Scientist: A phenylalanine sits in the loop at the tail of this DUF503 domain-containing protein, amid a run of charged residues. It is part of the site for an antibody Fv.

The target is: MKKTFELTHPKIKIDRMVESVKHEVKKYLKRERNKTLPEGADYWDFDCKIGKSAQTADVIHVATISQQIDTLITEGVTSFYLEVLVKPAIRTFEEKE

The starting Fv is: VH: QVQLVQSGAEVKKPGASVKVSCKASGYTFTDYFMNWVRQATGQGLEWMGWISIKDGITGYAQKFQGRVTMTRNTSISTAYMELSSLRSEDTAVYYCARPAGPYPPYILLYWGQGTTVTVSS VL: QSVLTQPPSVSAAPGQKVTISCSGSSSDADFDYVSWYQQLPGTAPKLLIYDASYRPSGIPDRFSGSKSGTSATLGITGLQTGDEADYYCGTVADLSTYIQVFGGGTKLTVL

Structure prediction before any mutation:
Amino acid sequence: MKKTFELTHPKIKIDRMVESVKHEVKKYLKRERNKTLPEGADYWDFDCKIGKSAQTADVIHVATISQQIDTLITEGVTSFYLEVLVKPAIRTFEEKE
Amino acid sequence: QVQLVQSGAEVKKPGASVKVSCKASGYTFTDYFMNWVRQATGQGLEWMGWISIKDGITGYAQKFQGRVTMTRNTSISTAYMELSSLRSEDTAVYYCARPAGPYPPYILLYWGQGTTVTVSS
Amino acid sequence: QSVLTQPPSVSAAPGQKVTISCSGSSSDADFDYVSWYQQLPGTAPKLLIYDASYRPSGIPDRFSGSKSGTSATLGITGLQTGDEADYYCGTVADLSTYIQVFGGGTKLTVL
């Protein structure tokens, strides 16, 4: 997903638009996580960026997307760029010792 | 080796606040989230929230929204959980817990020893 | 408001098998991401199972996990007196915020 979201609408309040965007992101994450993993991968990970534009987007952790959207809204933003790119990943647990 | 060492037991009156610390060692502190989980005596585990140590972004359970504040000081590898407007039902053992890896933030592999907070009138 | 339901208690004799269920009442709960934790008396929880069925290093294979659409199950074979503990399931209640939820816990008694 590489998408600019417009939060202004002639008939829908911004809070409802924000909820719709968060729901779209949640559905995307679930759909991508349900895909068959390639051999040697343990799970689907995501590379994420958010900002006022694609050029100014900062790297974020996928778990923070909802809060990052809320922060932008608090700053008065009515349009933002979100990038969520799926990648296969391997769990790397630190061993006890 | 990963180690999480929490602050000592606290006794508080209703209406006060408590701030529990969790000092991390044995790993790159900024690469991981920190979770907070509590357990009242004879009760189950209750997830309170997480903090992204790198950027300070938090996600709280709805029950604690407005009363909990999670912070960190990266220079001393310490995470904090502050709970305000304490009530007797907040009497519990409070745990910090680190995920198994930088991603995902929900596989809680490493736990602190727990901090007992007692709220009594 | 996601809720994970576990039986309050289970018991079995040494050497036997027991199963502990975890079922959700919310459509947002994802049992692909269920973890199981053991809590011995007076100690912090210990991770037994992650992502429904995987064991972290150091957990014996007599602990197993599985899932079926609306529930997850922890299995323990070859029960030992040292397995007497509380057992919790936990999962992600919301995949967009990684809000988490625990089950109410199951007390295992080894008779």

How do they meet?

Colleague: The heavy chain's CDR-H3 reaches that phenylalanine, Phe93, and a target strand, while the light chain faces Lys26, Arg33 and Arg91. All structures here are computer-generated, and the binding effects are predicted from them, not measured. Binder residues carry H: or L:, target residues have no prefix, and numbering is sequential along each chain.

Scientist: Is binding worse or better with L:Asp51 to Ala and L:Tyr98 to Leu?

Colleague: Far worse, by prediction. In the starting design, L:Asp51 in CDR-L2 forms a salt bridge with Arg91, while L:Tyr98 in CDR-L3 hydrogen-bonds to Arg33 and rests against Val62 and Ala63. The variant cannot be placed reliably. Losing the charge and the hydroxyl could both matter, but their effects are not separated. The start remains the incumbent, the best design so far, on which each step builds.

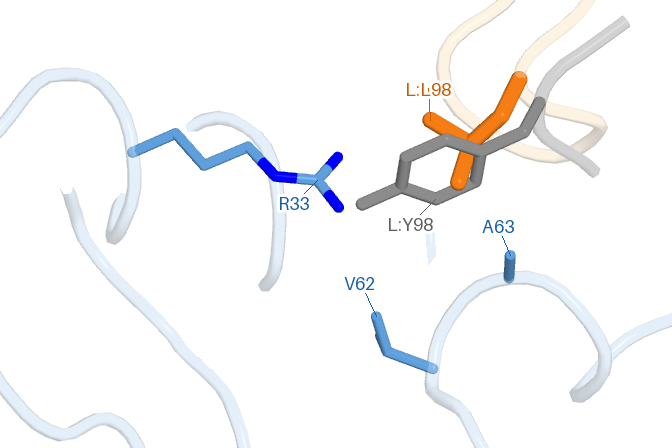
L:Tyr98 to Leu near Arg33, Val62 and Ala63, with the old side chain gray, the new one orange and target residues blue. These views use one predicted model apiece and draw its polar contacts as dashes; some don't hold up in repeat predictions, and the text doesn't count them.

Scientist: Would you classify binding with H:Tyr103 to Trp as increased, decreased or unchanged?

Colleague: Decreased, in the prediction. This CDR-H3 tyrosine hydrogen-bonds to Arg33 and fits against Tyr43, Asp45, His61 and Val62. Tryptophan yields no dependable pose, so I can only infer that its larger ring is hard to accommodate.

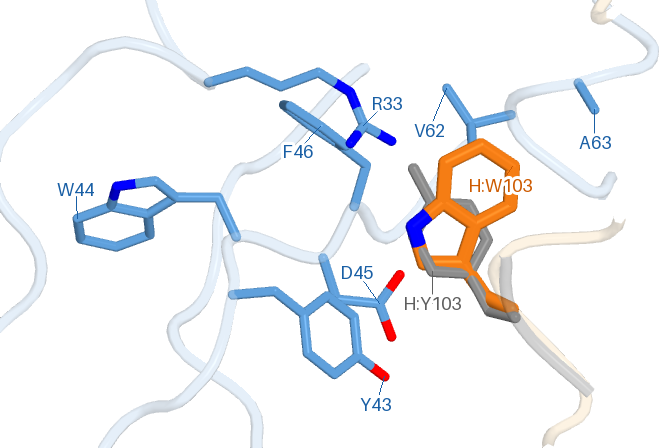
H:Tyr103 to Trp among Arg33, Tyr43, Asp45 and Val62.

Scientist: I'm thinking about H:Tyr32 to Leu with H:Trp50 to Thr. Worth it?

Colleague: Probably, yes. A large gain in binding is predicted, and this becomes the incumbent. H:Trp50 in CDR-H2 lies against Ala63, Thr64 and Gln67, whereas threonine makes no lasting contact, nor does either residue at H:32 in CDR-H1. H:Phe33 and H:Ile57 also lose contacts with that helix. In exchange, L:Asp30 and L:Asp32 form salt bridges with Lys30, and H:Tyr103 reaches Phe46. Removing bulk may let the Fv settle differently, though neither substitution can take the credit alone.

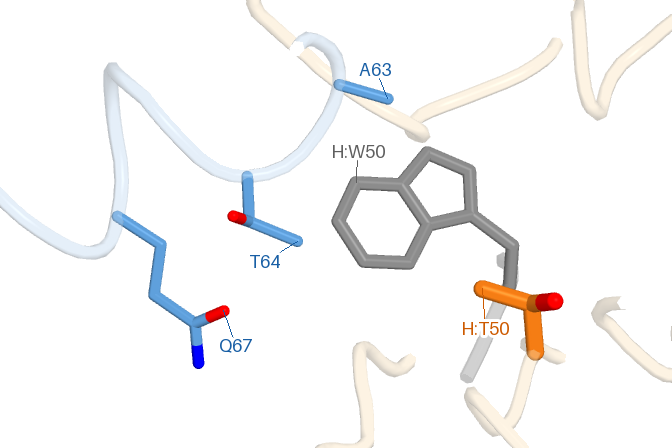
H:Trp50 to Thr beside Ala63, Thr64 and Gln67.

Scientist: Is the L:Asp94 to Trp variant predicted to be the better binder?

Colleague: No, it is predicted to be far worse than the incumbent. The CDR-L3 aspartate sits against Lys26, a small acid beside a positive side chain. Tryptophan is bulky and uncharged, a plausible mismatch, but the variant's pose is too uncertain to show that.

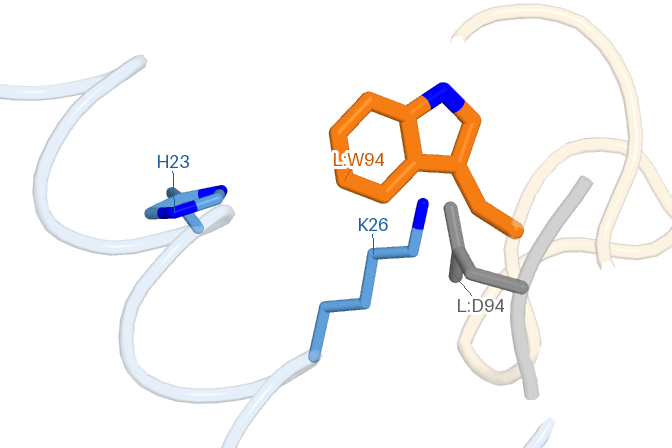
L:Asp94 to Trp near His23 and Lys26.

Scientist: Is binding worse or better with L:Leu95 to Val and L:Thr97 to Ile?

Colleague: Much worse, as modelled. Within CDR-L3, valine keeps leucine's contacts with Leu29 and Arg33, but L:97 trades a backbone hydrogen bond with Ala63 for contact with Ser66. Both Lys30 salt bridges disappear, and H:Ile57 returns to Thr64 and Gln67. That suggests a slide back toward the starting arrangement.

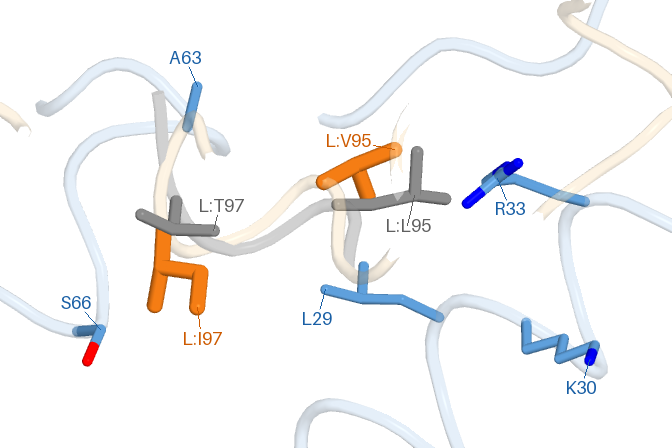
L:Leu95 to Val and L:Thr97 to Ile with Leu29, Arg33, Ala63 and Ser66.

Scientist: How would you classify the effect of H:Pro105 to Ile with L:Asp94 to Phe?

Colleague: Predicted binding is sharply decreased. In CDR-H3, isoleucine touches Ala63 as proline does. At L:94, phenylalanine meets Lys30 instead of Lys26, and neighbouring L:Leu95 loses Leu29. An aromatic ring again seems ill suited to these lysines, although losing proline's rigidity could contribute.

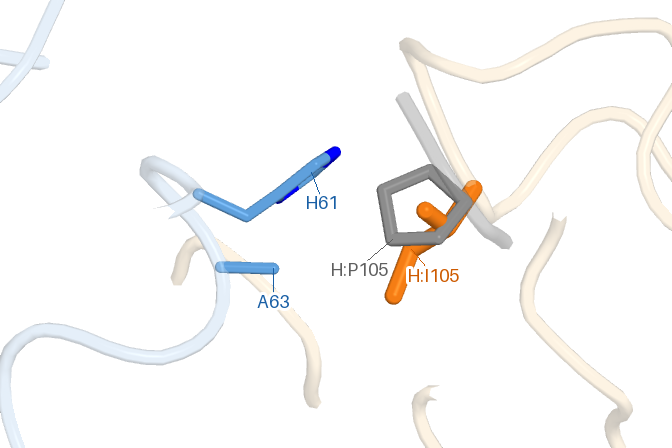
H:Pro105 to Ile beside His61 and Ala63.

Scientist: What about L:Ser57 to Met? Is that worthwhile?

Colleague: Not for binding; little change is expected. Neither side chain holds a steady contact from this CDR-L2 position. H:Tyr103 loses touch with Phe46 at no evident cost, and the incumbent keeps its serine.

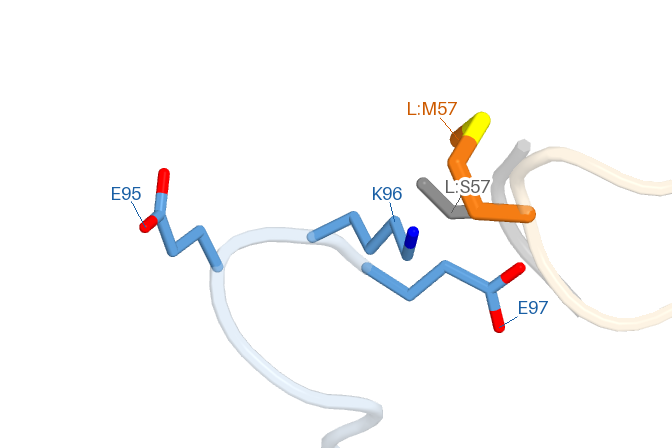
L:Ser57 to Met near Glu95, Lys96 and Glu97.

Scientist: Does L:Asp94 to Thr with L:Ser96 to Asn make a better binder?

Colleague: No, it is predicted worse. Threonine still touches Lys26. Asparagine keeps serine's contact with Ile65 and backbone bond to Ser66, adds hydrogen bonding to Ser66, and reaches Val25 and Leu29. These richer contacts don't explain the decline. The missing charge near Lys26, or a polar amide against hydrophobic residues, might.

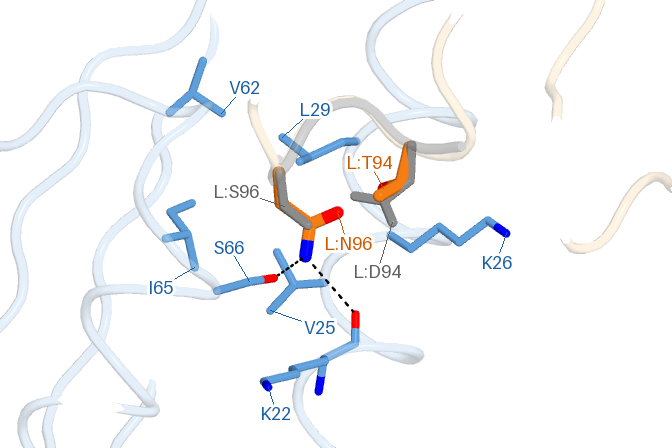
L:Asp94 to Thr and L:Ser96 to Asn with Val25, Lys26, Leu29, Ile65 and Ser66.

Scientist: Worse or better with H:Tyr106 to Val?

Colleague: Worse, the prediction says. This CDR-H3 tyrosine only grazes Arg33, and valine has no stable contact. However, the backbone hydrogen bond of H:Tyr103 switches from Tyr43 to Arg91, and both Lys30 salt bridges go. The ring may therefore support the loop's shape and the Fv's orientation.

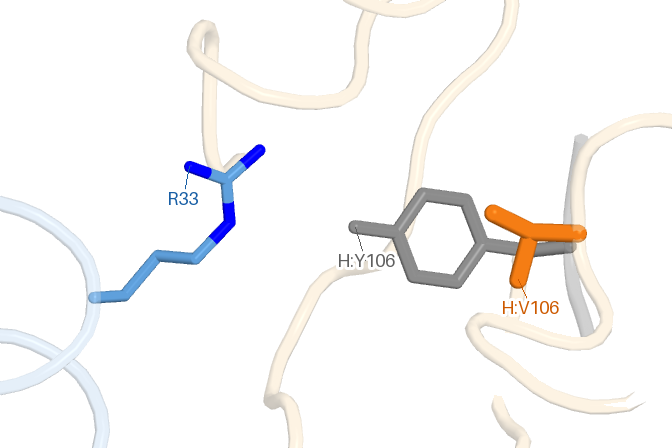
H:Tyr106 to Val near Arg33.

Scientist: Classify L:Asp30 to Gln: is binding increased, decreased or unchanged?

Colleague: Greatly decreased, as computed. The CDR-L1 aspartate pairs with Lys30, while neutral glutamine finds no steady partner, and L:Asp32 loses its own bridge to that lysine. With only one substitution in this step, the case for a negative charge here is fairly direct.

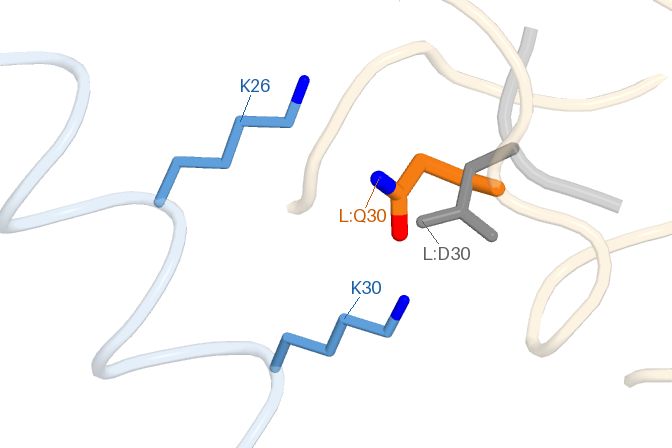
L:Asp30 to Gln near Lys26 and Lys30.

Scientist: Is H:Phe33 to Leu with H:Ala100 to Leu worth having?

Colleague: Not for binding, which is expected to stay about the same. Leucine at H:33 preserves the His61 contact. At H:100 in CDR-H3, alanine brushes Phe93, whereas leucine leans on Arg91. H:Leu32 gains Phe93 and H:Ile57 gains Thr64, but H:Tyr103 loses its bond to Tyr43 and its contacts with Asp45 and His61. Gains and losses may cancel, and the incumbent stands.

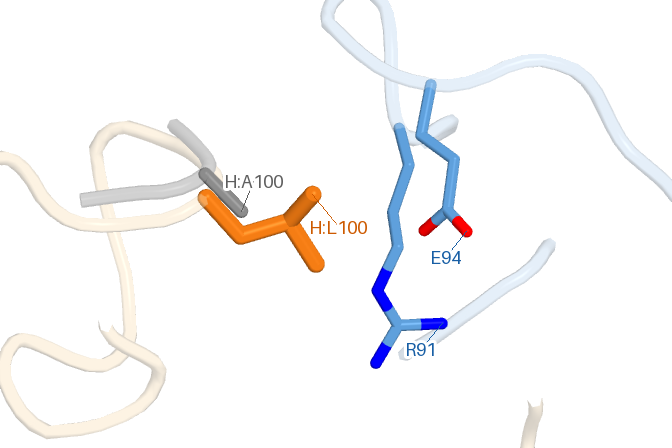
H:Ala100 to Leu near Arg91 and Glu94.

Scientist: Is the variant with L:Asp51 to Trp and L:Leu95 to Lys predicted to bind better?

Colleague: No, predicted far worse. In the incumbent, L:Asp51 bridges to both Arg33 and Arg91, and L:Leu95 nestles against Leu29 and Arg33. No trustworthy pose emerges for the variant. Removing an acid and adding a base beside these arginines is probably unfavorable, though either substitution could dominate.

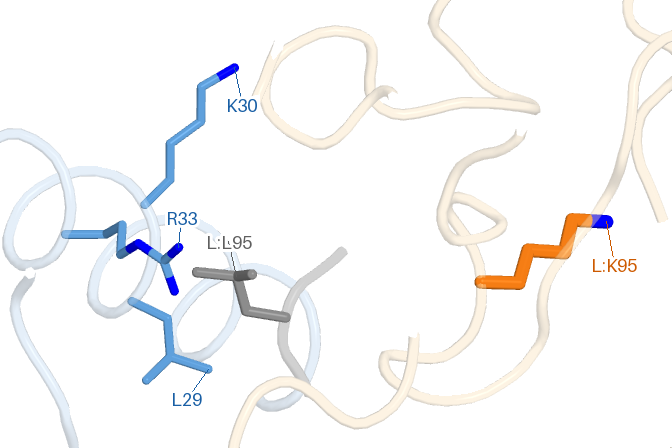
L:Leu95 to Lys, overlaid on the incumbent's pose, with Leu29, Lys30 and Arg33.

Scientist: Is binding worse or better with H:Gly101 to Tyr and H:Ile107 to Trp?

Colleague: Neither; it is predicted to be about unchanged. Glycine skims Phe93, while tyrosine lies against both Phe93 and Arg91. Isoleucine has only glancing contact with Arg91, as tryptophan does with Arg91 and Arg33. H:Tyr103 loses its bond to Tyr43, perhaps offsetting the added packing. CDR-H3 tolerates these rings, but they are not carried forward.

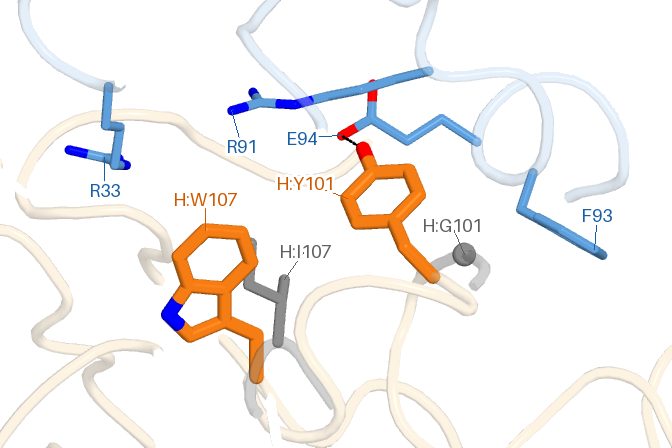
H:Gly101 to Tyr and H:Ile107 to Trp with Arg33, Arg91 and Phe93.

Scientist: How do you classify L:Ser96 to Tyr with L:Tyr98 to Gln?

Colleague: As a predicted decrease in binding. The new tyrosine at L:96 spreads across Lys22, Lys26 and Leu29, with backbone bonds to Ile65 and Ser66. Glutamine at L:98 still touches Ala63 but lacks the old tyrosine's backbone bond there and its hydrogen bond to Gln67. H:Thr58 also loses its bond to Gln67, and L:Asp51 its bridge to Arg33. Extra packing apparently fails to repay those polar losses.

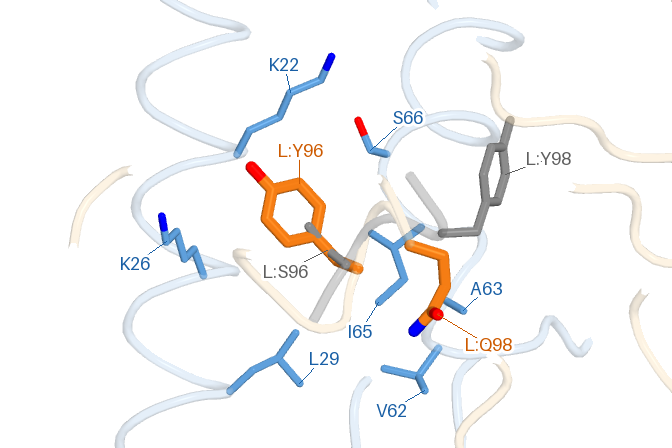
L:Ser96 to Tyr and L:Tyr98 to Gln with Lys22, Lys26, Leu29, Ala63 and Ser66.

Scientist: I'm thinking about H:Tyr103 to Ser. Worth it?

Colleague: Probably, yes. Binding is predicted to improve greatly, making this the incumbent. Serine gives up the ring's packing against Tyr43, Asp45, Phe46, His61 and Val62, keeps the backbone bond to Tyr43, and adds a hydrogen bond to Asp45. The gain comes despite L:Thr97 losing its backbone bond with Ala63. A small hydroxyl probably suits the Asp45 carboxylate better than a ring does, which also fits tryptophan's poorer showing.

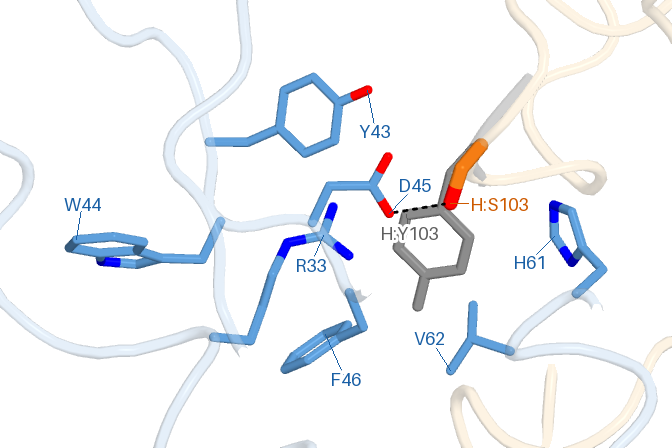
H:Tyr103 to Ser among Tyr43, Asp45, Phe46, His61 and Val62.

Scientist: Which design ranks highest overall?

Colleague: The one combining H:Tyr32 to Leu, H:Trp50 to Thr and H:Tyr103 to Ser. It is predicted to bind far better than the start, with a confidently modelled interface.

Its sequence is: VH: QVQLVQSGAEVKKPGASVKVSCKASGYTFTDLFMNWVRQATGQGLEWMGTISIKDGITGYAQKFQGRVTMTRNTSISTAYMELSSLRSEDTAVYYCARPAGPSPPYILLYWGQGTTVTVSS VL: QSVLTQPPSVSAAPGQKVTISCSGSSSDADFDYVSWYQQLPGTAPKLLIYDASYRPSGIPDRFSGSKSGTSATLGITGLQTGDEADYYCGTVADLSTYIQVFGGGTKLTVL

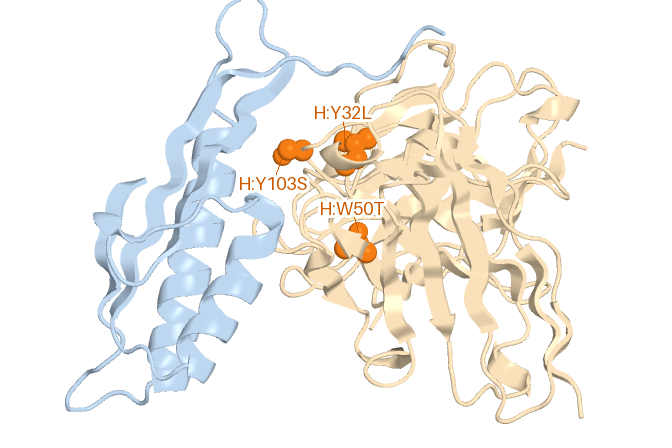
The whole final complex, with the target pale blue, the binder pale orange and side chains that differ from the start as orange spheres.

Scientist: So what does this target want from a binder?

Colleague: The predictions favor light-chain acids facing its basic residues: L:Asp30 and L:Asp32 at Lys30, L:Asp51 at Arg33 and Arg91, and L:Asp94 beside Lys26. They favor keeping hydrophobic L:Leu95 against Leu29, with L:Ser96 and L:Tyr98 hydrogen-bonding along the helix from Ala63 to Gln67. On the heavy chain, they prefer a small hydrogen-bond donor at H:103 and, as a pair, smaller residues at H:32 and H:50. Phe93 is covered by H:Ala100, H:Leu109, L:Tyr50 and L:Pro56, and added bulk nearby brings no predicted gain in the combinations tried. The predictions argue against neutralizing L:Asp30, putting aromatics at L:94, enlarging H:103 or trimming H:Tyr106, and against buying extra packing at the cost of salt bridges and hydrogen bonds.